Student: How does a nanobody grip a site where greasy side chains lie among charges and exposed backbone? The target is a putative ABC transporter from Magnetofaba australis, possibly just one domain of it.

The target sequence is MRNLSAHAEYGNGALFQGVSFELNPGESLAITAPEGGGKSHLLRLLAGLETPSAGEILLDGRPIASIAEPIRARRLGVVFSQPWEQFIAHDPWREVAMGVLAQGVESEALKQRVTQALQQTPLPQSLWRAPLERLSHGQAYWVMFAAALAMQPALLLLDEPGALLSETGEAHLVDLLHAQPQMARIVFTSRAARAQRMAAKHLSLGEGLGETNVK

The starting nanobody is QVQLQESGGGLVQAGGSLTLSCAVSGLTLDYYIFGWFRQAPGKEREFVAAISWLLGNAYYTDSVKGRFTISRDNAKNTVFLQMNSLKPEDTAVYYCAARSIFFGRGASKPENYQYWGQGTQVTVSS

Structure prediction before any mutation:
Amino acid sequence: MRNLSAHAEYGNGALFQGVSFELNPGESLAITAPEGGGKSHLLRLLAGLETPSAGEILLDGRPIASIAEPIRARRLGVVFSQPWEQFIAHDPWREVAMGVLAQGVESEALKQRVTQALQQTPLPQSLWRAPLERLSHGQAYWVMFAAALAMQPALLLLDEPGALLSETGEAHLVDLLHAQPQMARIVFTSRAARAQRMAAKHLSLGEGLGETNVK
Amino acid sequence: QVQLQESGGGLVQAGGSLTLSCAVSGLTLDYYIFGWFRQAPGKEREFVAAISWLLGNAYYTDSVKGRFTISRDNAKNTVFLQMNSLKPEDTAVYYCAARSIFFGRGASKPENYQYWGQGTQVTVSS
């Protein structure tokens, strides 16, 4: 069964665009477009935050608009480009724990999930309880990424992943993504080199309707 | 259907106290962060305080820290803003807002909040 099936048209003022693709479990896709080329709109559409003008988007075979948000969040995660816009808790550990707790995971299972997610990142354990405002932009990005990983989604949408990281940090991110063979991912980026490193399949948002470039 | 209904606004003298309430319906509250925002005439809507329903973690803008307390009551599905030591500068329309913890979890940006109340006026006289 496909994780995501998107055969939809959507508009943004005077610009009208279409997408058509399927994503199977464990597959990776990069969606490229220039700045302002509709990546953010498409991301919100695929996350179920907006409704297409025509067609539909299916998550696990169901119209994504029909899936209640708590159920959708068990299957689909989003990592935005700006970590500060996502943080609610005081420190990394609590920030990572919050979504897992919302899934009803408690006690030792919670500790294990949170610890495992943070341990996959280069964020030093000494910072796990430090105030989030002390973190560098790259360290804050890792907290945001760990929070998404801890929820164990089947599909992860990533907006300009690694843009806040050093060259070494981005290399670690690429390795981490490749180490997730059961998690499908969609990478949204304006950078062709990033797309090549982070996904096997590629789709370019063209200027105008319906244009796609699958690998 | 999601509804956020503010109440408790009014006129109060400087140094006084006021409690705002926001009754929430149509949401599974554990999945949301609730915020209070305010807008004075001629100014942009600004962040005041937020609380994660599930964890109870609270965050405040600097100008209200120590004076305002955000809280929630699970039994009443209600978010509160206790405002003490009120100043004329606190005069504004106060809005309750909600956003999902699963997408865009930052507390302070009004554009990240999905649901809004109609607002309640707080006026602090000198």

Tutor: It has to cover nonpolar surface while finding partners for the polar groups it buries. The target offers helix residues such as E69, A73, M98 and A102, and a loop running from E85 to H90. We number each chain sequentially, without an antibody scheme, and compare each variant with the template, the best design so far. All structures and binding effects here are computed, not measured.

Student: What happens with D30->N in the binder's CDR1 and F102->Y in CDR3?

Tutor: The pair outperforms the start in silico and becomes the template. Binder residue 30 only grazes the target's A102 either way. Y102 keeps the phenylalanine's contacts with target A73 and M151, adds E69 and G99, and hydrogen-bonds to the G99 backbone. A ring with a polar tip plausibly suits this spot, though the two mutations aren't separated.

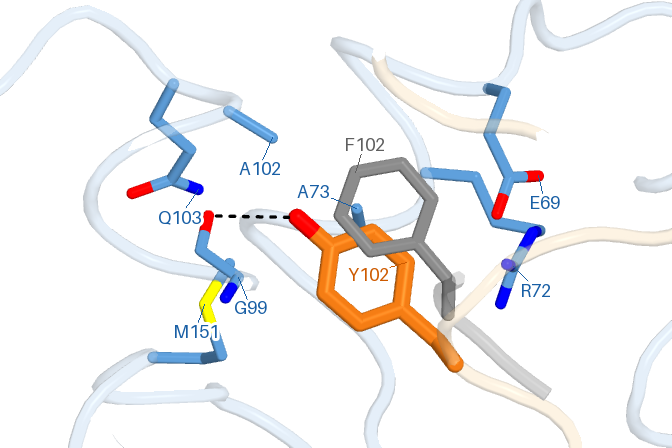
F102->Y near target E69, A73, G99 and M151, with the old side chain gray, the new one orange and target residues blue. Only one of the repeated predictions is pictured each time, with dashes for its possible hydrogen bonds; some don't hold up in repeat predictions, and the text doesn't count them.

Student: And Y32->V in CDR1, with Y102->F and R105->G in CDR3?

Tutor: This variant falls far behind in the prediction, with no reliable binding pose. In the template, Y32 touches target E69, Y102 bonds to G99, and R105 lies against W84 and forms a salt bridge with E95. All three side chains are trimmed at once, so none can be singled out.

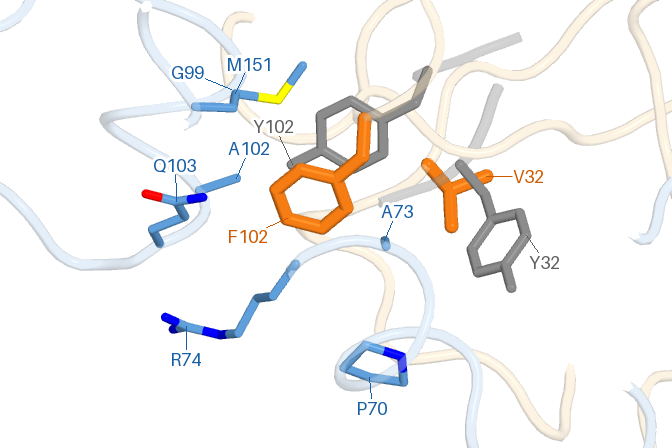
Y102->F and Y32->V, with target P70, A73, G99 and M151.

Student: What about N57->D in CDR2, plus F103->S and A107->P in CDR3?

Tutor: Together they are expected to help, and all three carry forward. N57 hardly reached the target's A89, whereas D57 rests against A89 and H90, hydrogen-bonds to the H90 backbone and pairs with the charge of R94. Binder L55 gains a backbone hydrogen bond to R94 too, and P107 settles against target E85 and Q86. Serine gives up F103's packing against a patch including L49, V78 and F80, so that ring is dispensable in this combination.

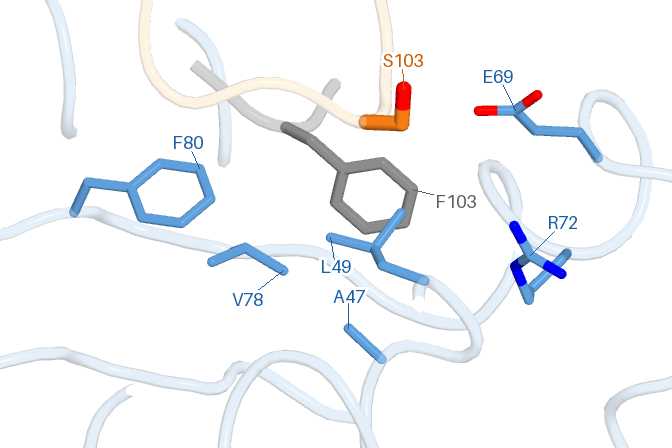
F103->S beside target L49, R72, V78 and F80.

Student: Suppose we take S52->M in CDR2 and R105->T in CDR3.

Tutor: That underperforms badly in silico. M52 keeps serine's contact with target I88 and reaches M98, while binder I101 loses its own contact with M98. T105 only skims F80, which the arginine lay against. Methionine may be displacing a neighbor, or threonine may be too short.

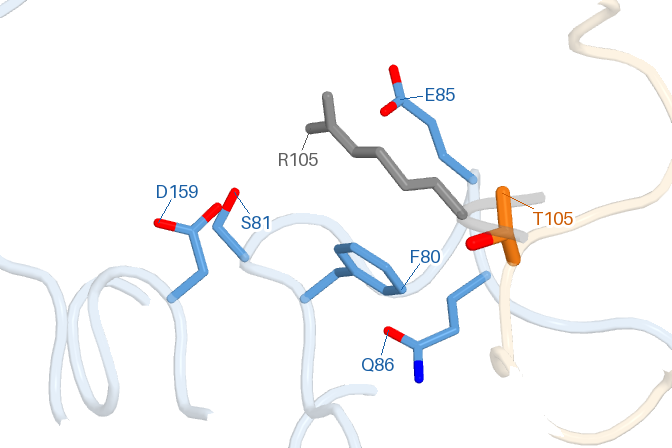
R105->T near target F80, E85 and Q86.

Student: How does S52->I do alone?

Tutor: It comes out behind in the prediction. Residue 52 trades target I88 for M98, and binder D57 loses its packing against A89. Although the neighboring surface is hydrophobic, a branched side chain here probably disturbs how CDR2 sits.

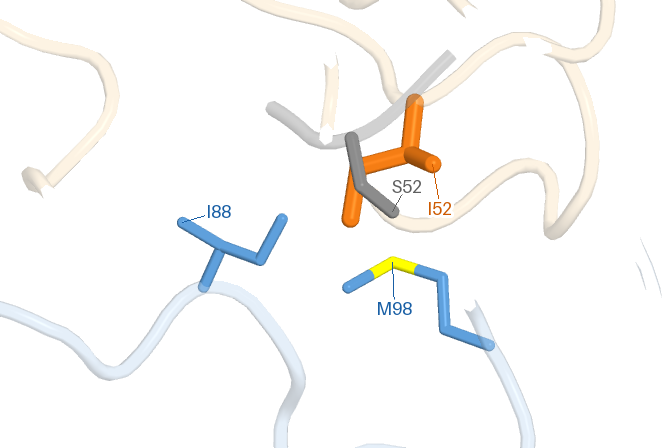
S52->I with target I88 and M98.

Student: What of L55->K and A58->Y in CDR2, with P107->L in CDR3?

Tutor: They are expected to hurt a great deal. L55 lay against target R94 and M98, but K55 touches L101 instead and loses the backbone bond to R94, perhaps because the two positive charges repel. L107 moves from E85 and Q86 to I88, and residue 58 stays peripheral. The bonds from binder D57 to H90 and Y102 to G99 also vanish, so the disruption is widespread.

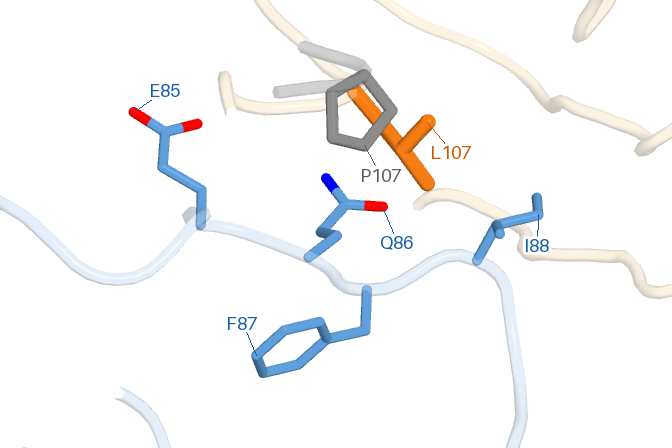
P107->L along target E85, Q86, F87 and I88.

Student: What if we put back the asparagine, with D57->N?

Tutor: The variant lands far behind in the prediction. The neutral amide cannot form the salt bridge with target R94, and it bonds to the backbone of I88 in place of H90. Binder L55 loses its hold on R94 as well. Since this is a lone mutation of nearly identical size, it suggests that the carboxylate anchors CDR2.

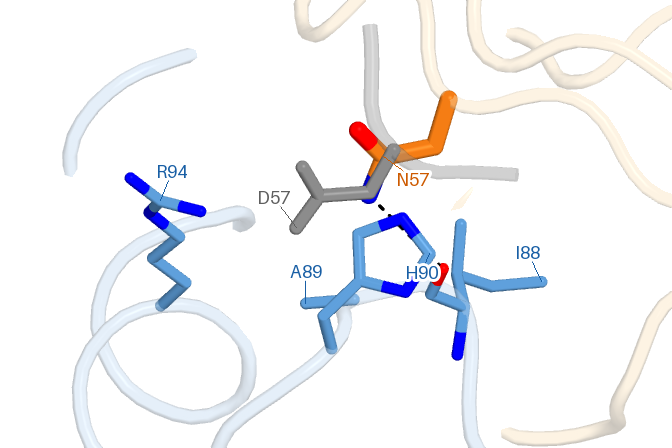
D57->N among target I88, A89, H90 and R94.

Student: And an aspartate in CDR3, I101->D?

Tutor: It underperforms severely in silico, and no trustworthy pose emerges. I101 sits against the target's M98. A carboxylate there would likely have to shed its water without gaining a charged partner.

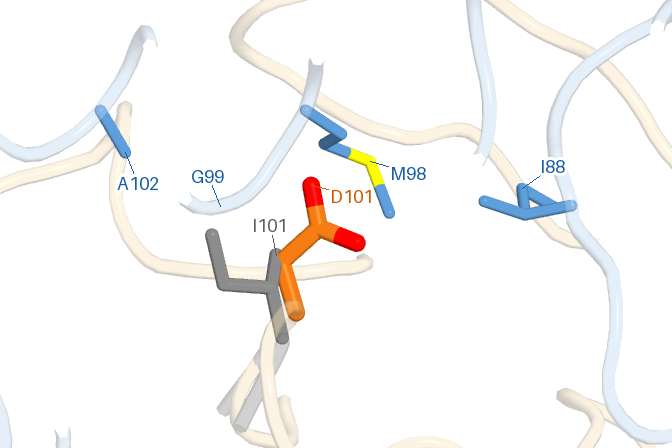
I101->D, with the variant laid onto the template's pose, near target I88, M98, G99 and A102.

Student: How about D57->N together with Y59->I, both in CDR2?

Tutor: The prediction puts this one far behind. N57 touches target A89 and bonds to H90, but the salt bridge and L55's backbone bond to R94 are again missing. Residue 59 makes only faint contact before and after. New hydrogen bonds from binder Y31 and R105 don't appear to compensate.

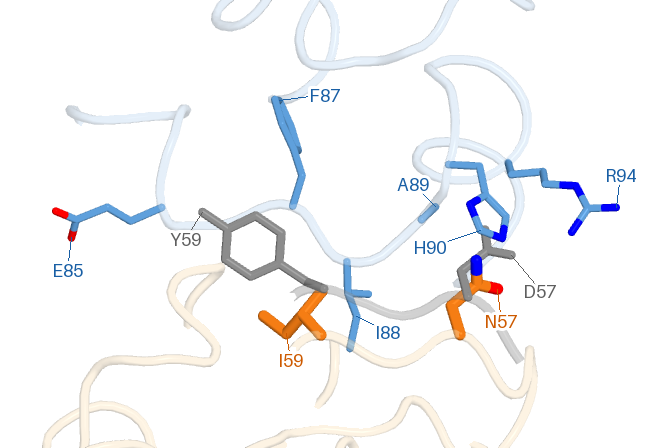
D57->N and Y59->I beside target I88, A89, H90 and R94.

Student: What does A58->S do in CDR2?

Tutor: It comes out about level in silico, so the template keeps alanine. Both side chains just brush target I88 and H90, and the added hydroxyl finds no evident partner there.

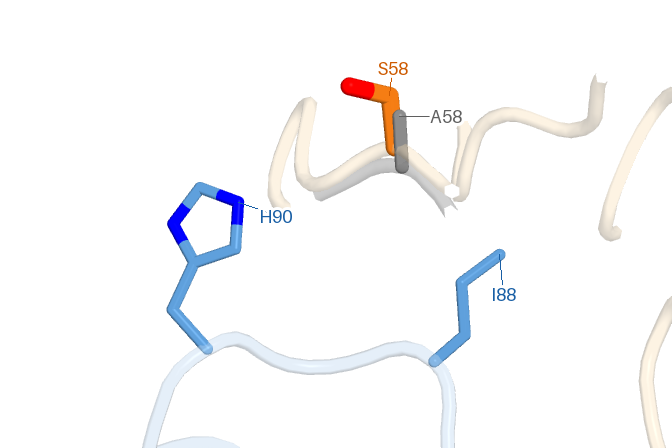
A58->S near target I88 and H90.

Student: And S100->R in CDR3?

Tutor: That is expected to hurt greatly, and the model can't place the binder with confidence. S100 hydrogen-bonds to the target's E69. Arginine would complement that charge, but it may be too long for a gap that serine already spans.

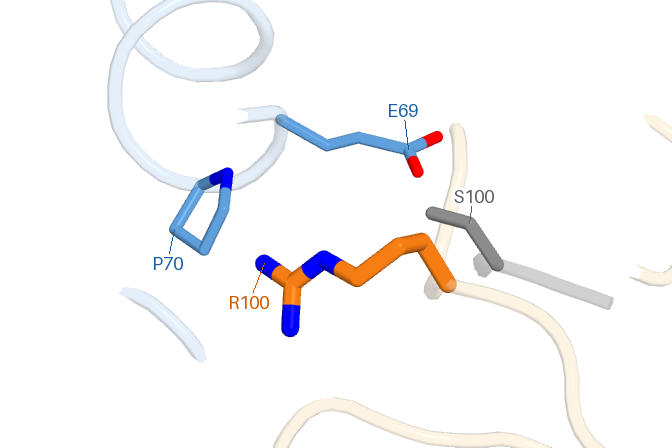
S100->R beside target E69 and P70.

Student: What about G106->Y, further along CDR3?

Tutor: It underperforms the template in silico. Glycine scarcely meets target E85 and Q86, while tyrosine lies against E85 and makes a backbone-to-backbone hydrogen bond with it. Those gains don't explain the result. Possibly the loop benefits from glycine's backbone freedom.

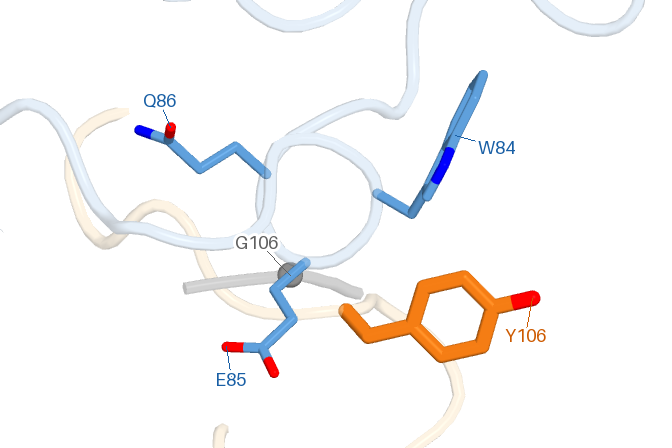
G106->Y near target W84, E85 and Q86.

Student: How does S100->H fare?

Tutor: It ends up far behind in the prediction. Histidine still touches target E69, but serine's hydrogen bond is gone, and extra contacts from binder Y31 and P107 don't rescue it. As with arginine, the larger side chain seems unable to reproduce the hydroxyl's geometry.

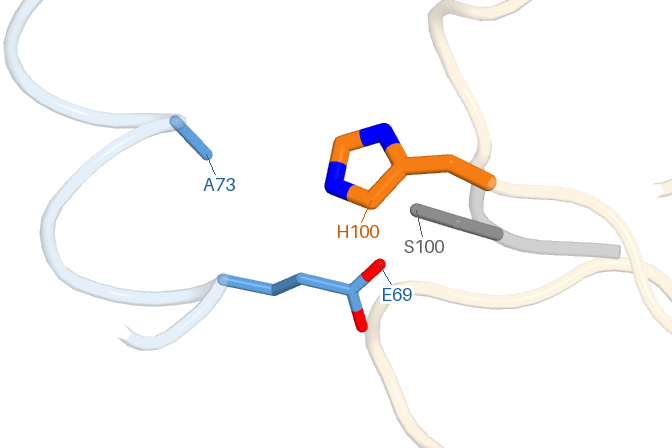
S100->H with target E69 and A73.

Student: What about S52->A and D57->E in CDR2?

Tutor: The pair underperforms by a wide margin in silico. E57 keeps the salt bridge with target R94 and still bonds to H90, though no longer to its backbone. A52 swaps I88 for M98, as isoleucine did, so bulk can't be the whole story at 52. Serine's hydroxyl or aspartate's shorter reach could matter, or both.

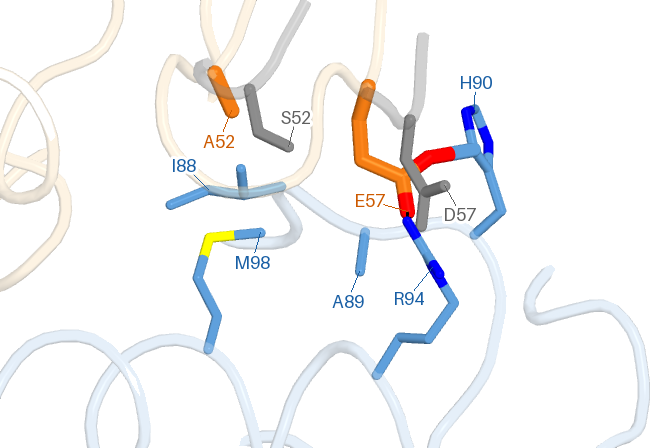
D57->E and S52->A among target I88, H90, R94 and M98.

Student: And I101->T, Y102->R and G106->F, all in CDR3?

Tutor: These are expected to hurt heavily. T101 loses M98 and has no steady contact with the target. R102 gains a salt bridge with target E69, but sits near the like charge of R72 and gives up tyrosine's M151 contact and its bonds to G99 and Q103. F106 adds contact with W84 and E85. The losses around 101 and 102 may outweigh those gains.

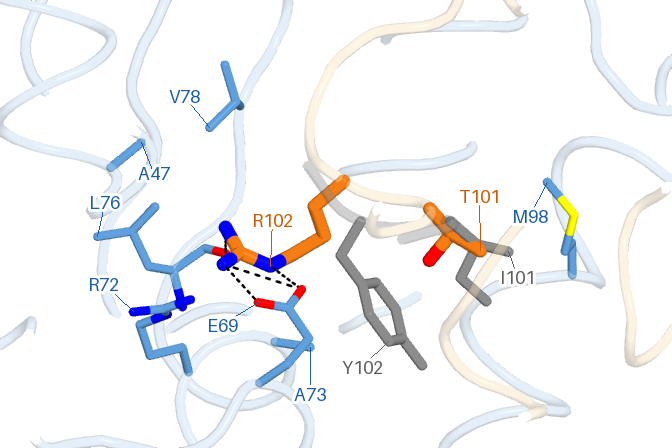
Y102->R and I101->T with target E69, R72, A73 and M98.

Student: What happens with S100->T, Y102->G and S103->R in the same loop?

Tutor: The variant trails far behind in the prediction and has no dependable pose. Glycine removes the ring that met target A73 and M151, threonine adds a methyl beside the hydroxyl that bonded to E69, and arginine brings bulk and charge where serine only skimmed L49, E69 and F80. Any of these could contribute.

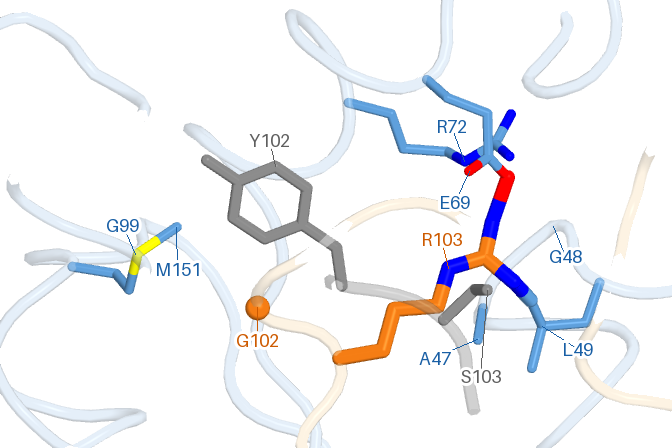
S103->R and Y102->G near target L49, E69, R72, G99 and M151.

Student: And L54->I in CDR2?

Tutor: It comes out ahead in the prediction and becomes the template. Both isomers rest against target L101 and A102, but binder L55 now also reaches A89, and P107 reaches I88. Branching nearer the backbone may seat the loops more snugly while preserving the hydrophobic contact.

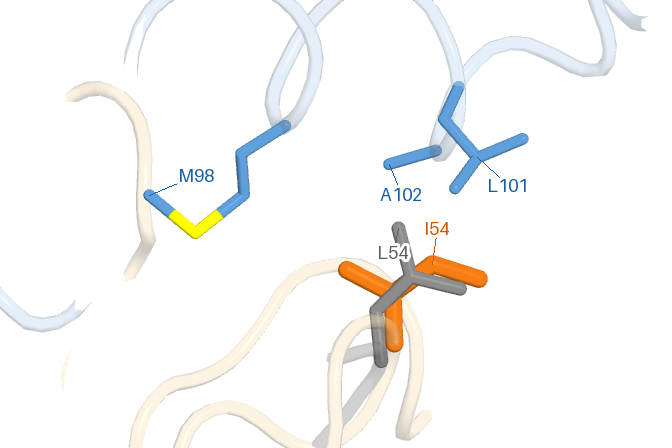
L54->I beside target M98, L101 and A102.

Student: Which design is best overall?

Tutor: That one, which far outperforms the start in silico and has a confidently modelled interface. It carries D30->N, L54->I, N57->D, F102->Y, F103->S and A107->P.

Its sequence is QVQLQESGGGLVQAGGSLTLSCAVSGLTLNYYIFGWFRQAPGKEREFVAAISWILGDAYYTDSVKGRFTISRDNAKNTVFLQMNSLKPEDTAVYYCAARSIYSGRGPSKPENYQYWGQGTQVTVSS

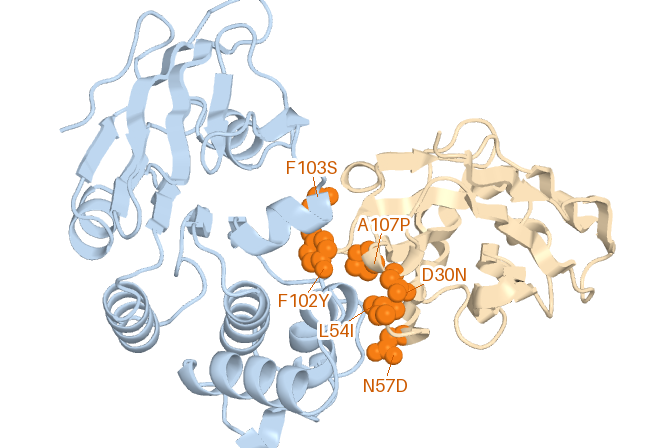
The whole final complex, with the target pale blue, the binder pale orange and side chains that differ from the start shown as orange spheres.

Student: So what does this target want from a binder?

Tutor: In CDR2, the predictions favor aspartate at 57, pairing with target R94 and the H90 backbone. They also favor serine at 52 beside I88, isoleucine at 54 against L101 and A102, and, less certainly, leucine at 55 over R94 and M98.

In CDR3, they favor a small hydroxyl at 100 for target E69 and a hydrophobe at 101 for M98. Tyrosine at 102 covers A73 and M151 while bonding to G99 and Q103. R105 against F80 and P107 along Q86 to I88 complete the modelled surface, though the case for these three rests on combined mutations.

The predictions argue against neutralizing 57, putting a negative charge at 101, or adding bulk at 52, 100 or 106. Extra contacts alone aren't expected to improve binding, because the side chains that fare best match both the chemistry and the spacing of the target groups they face.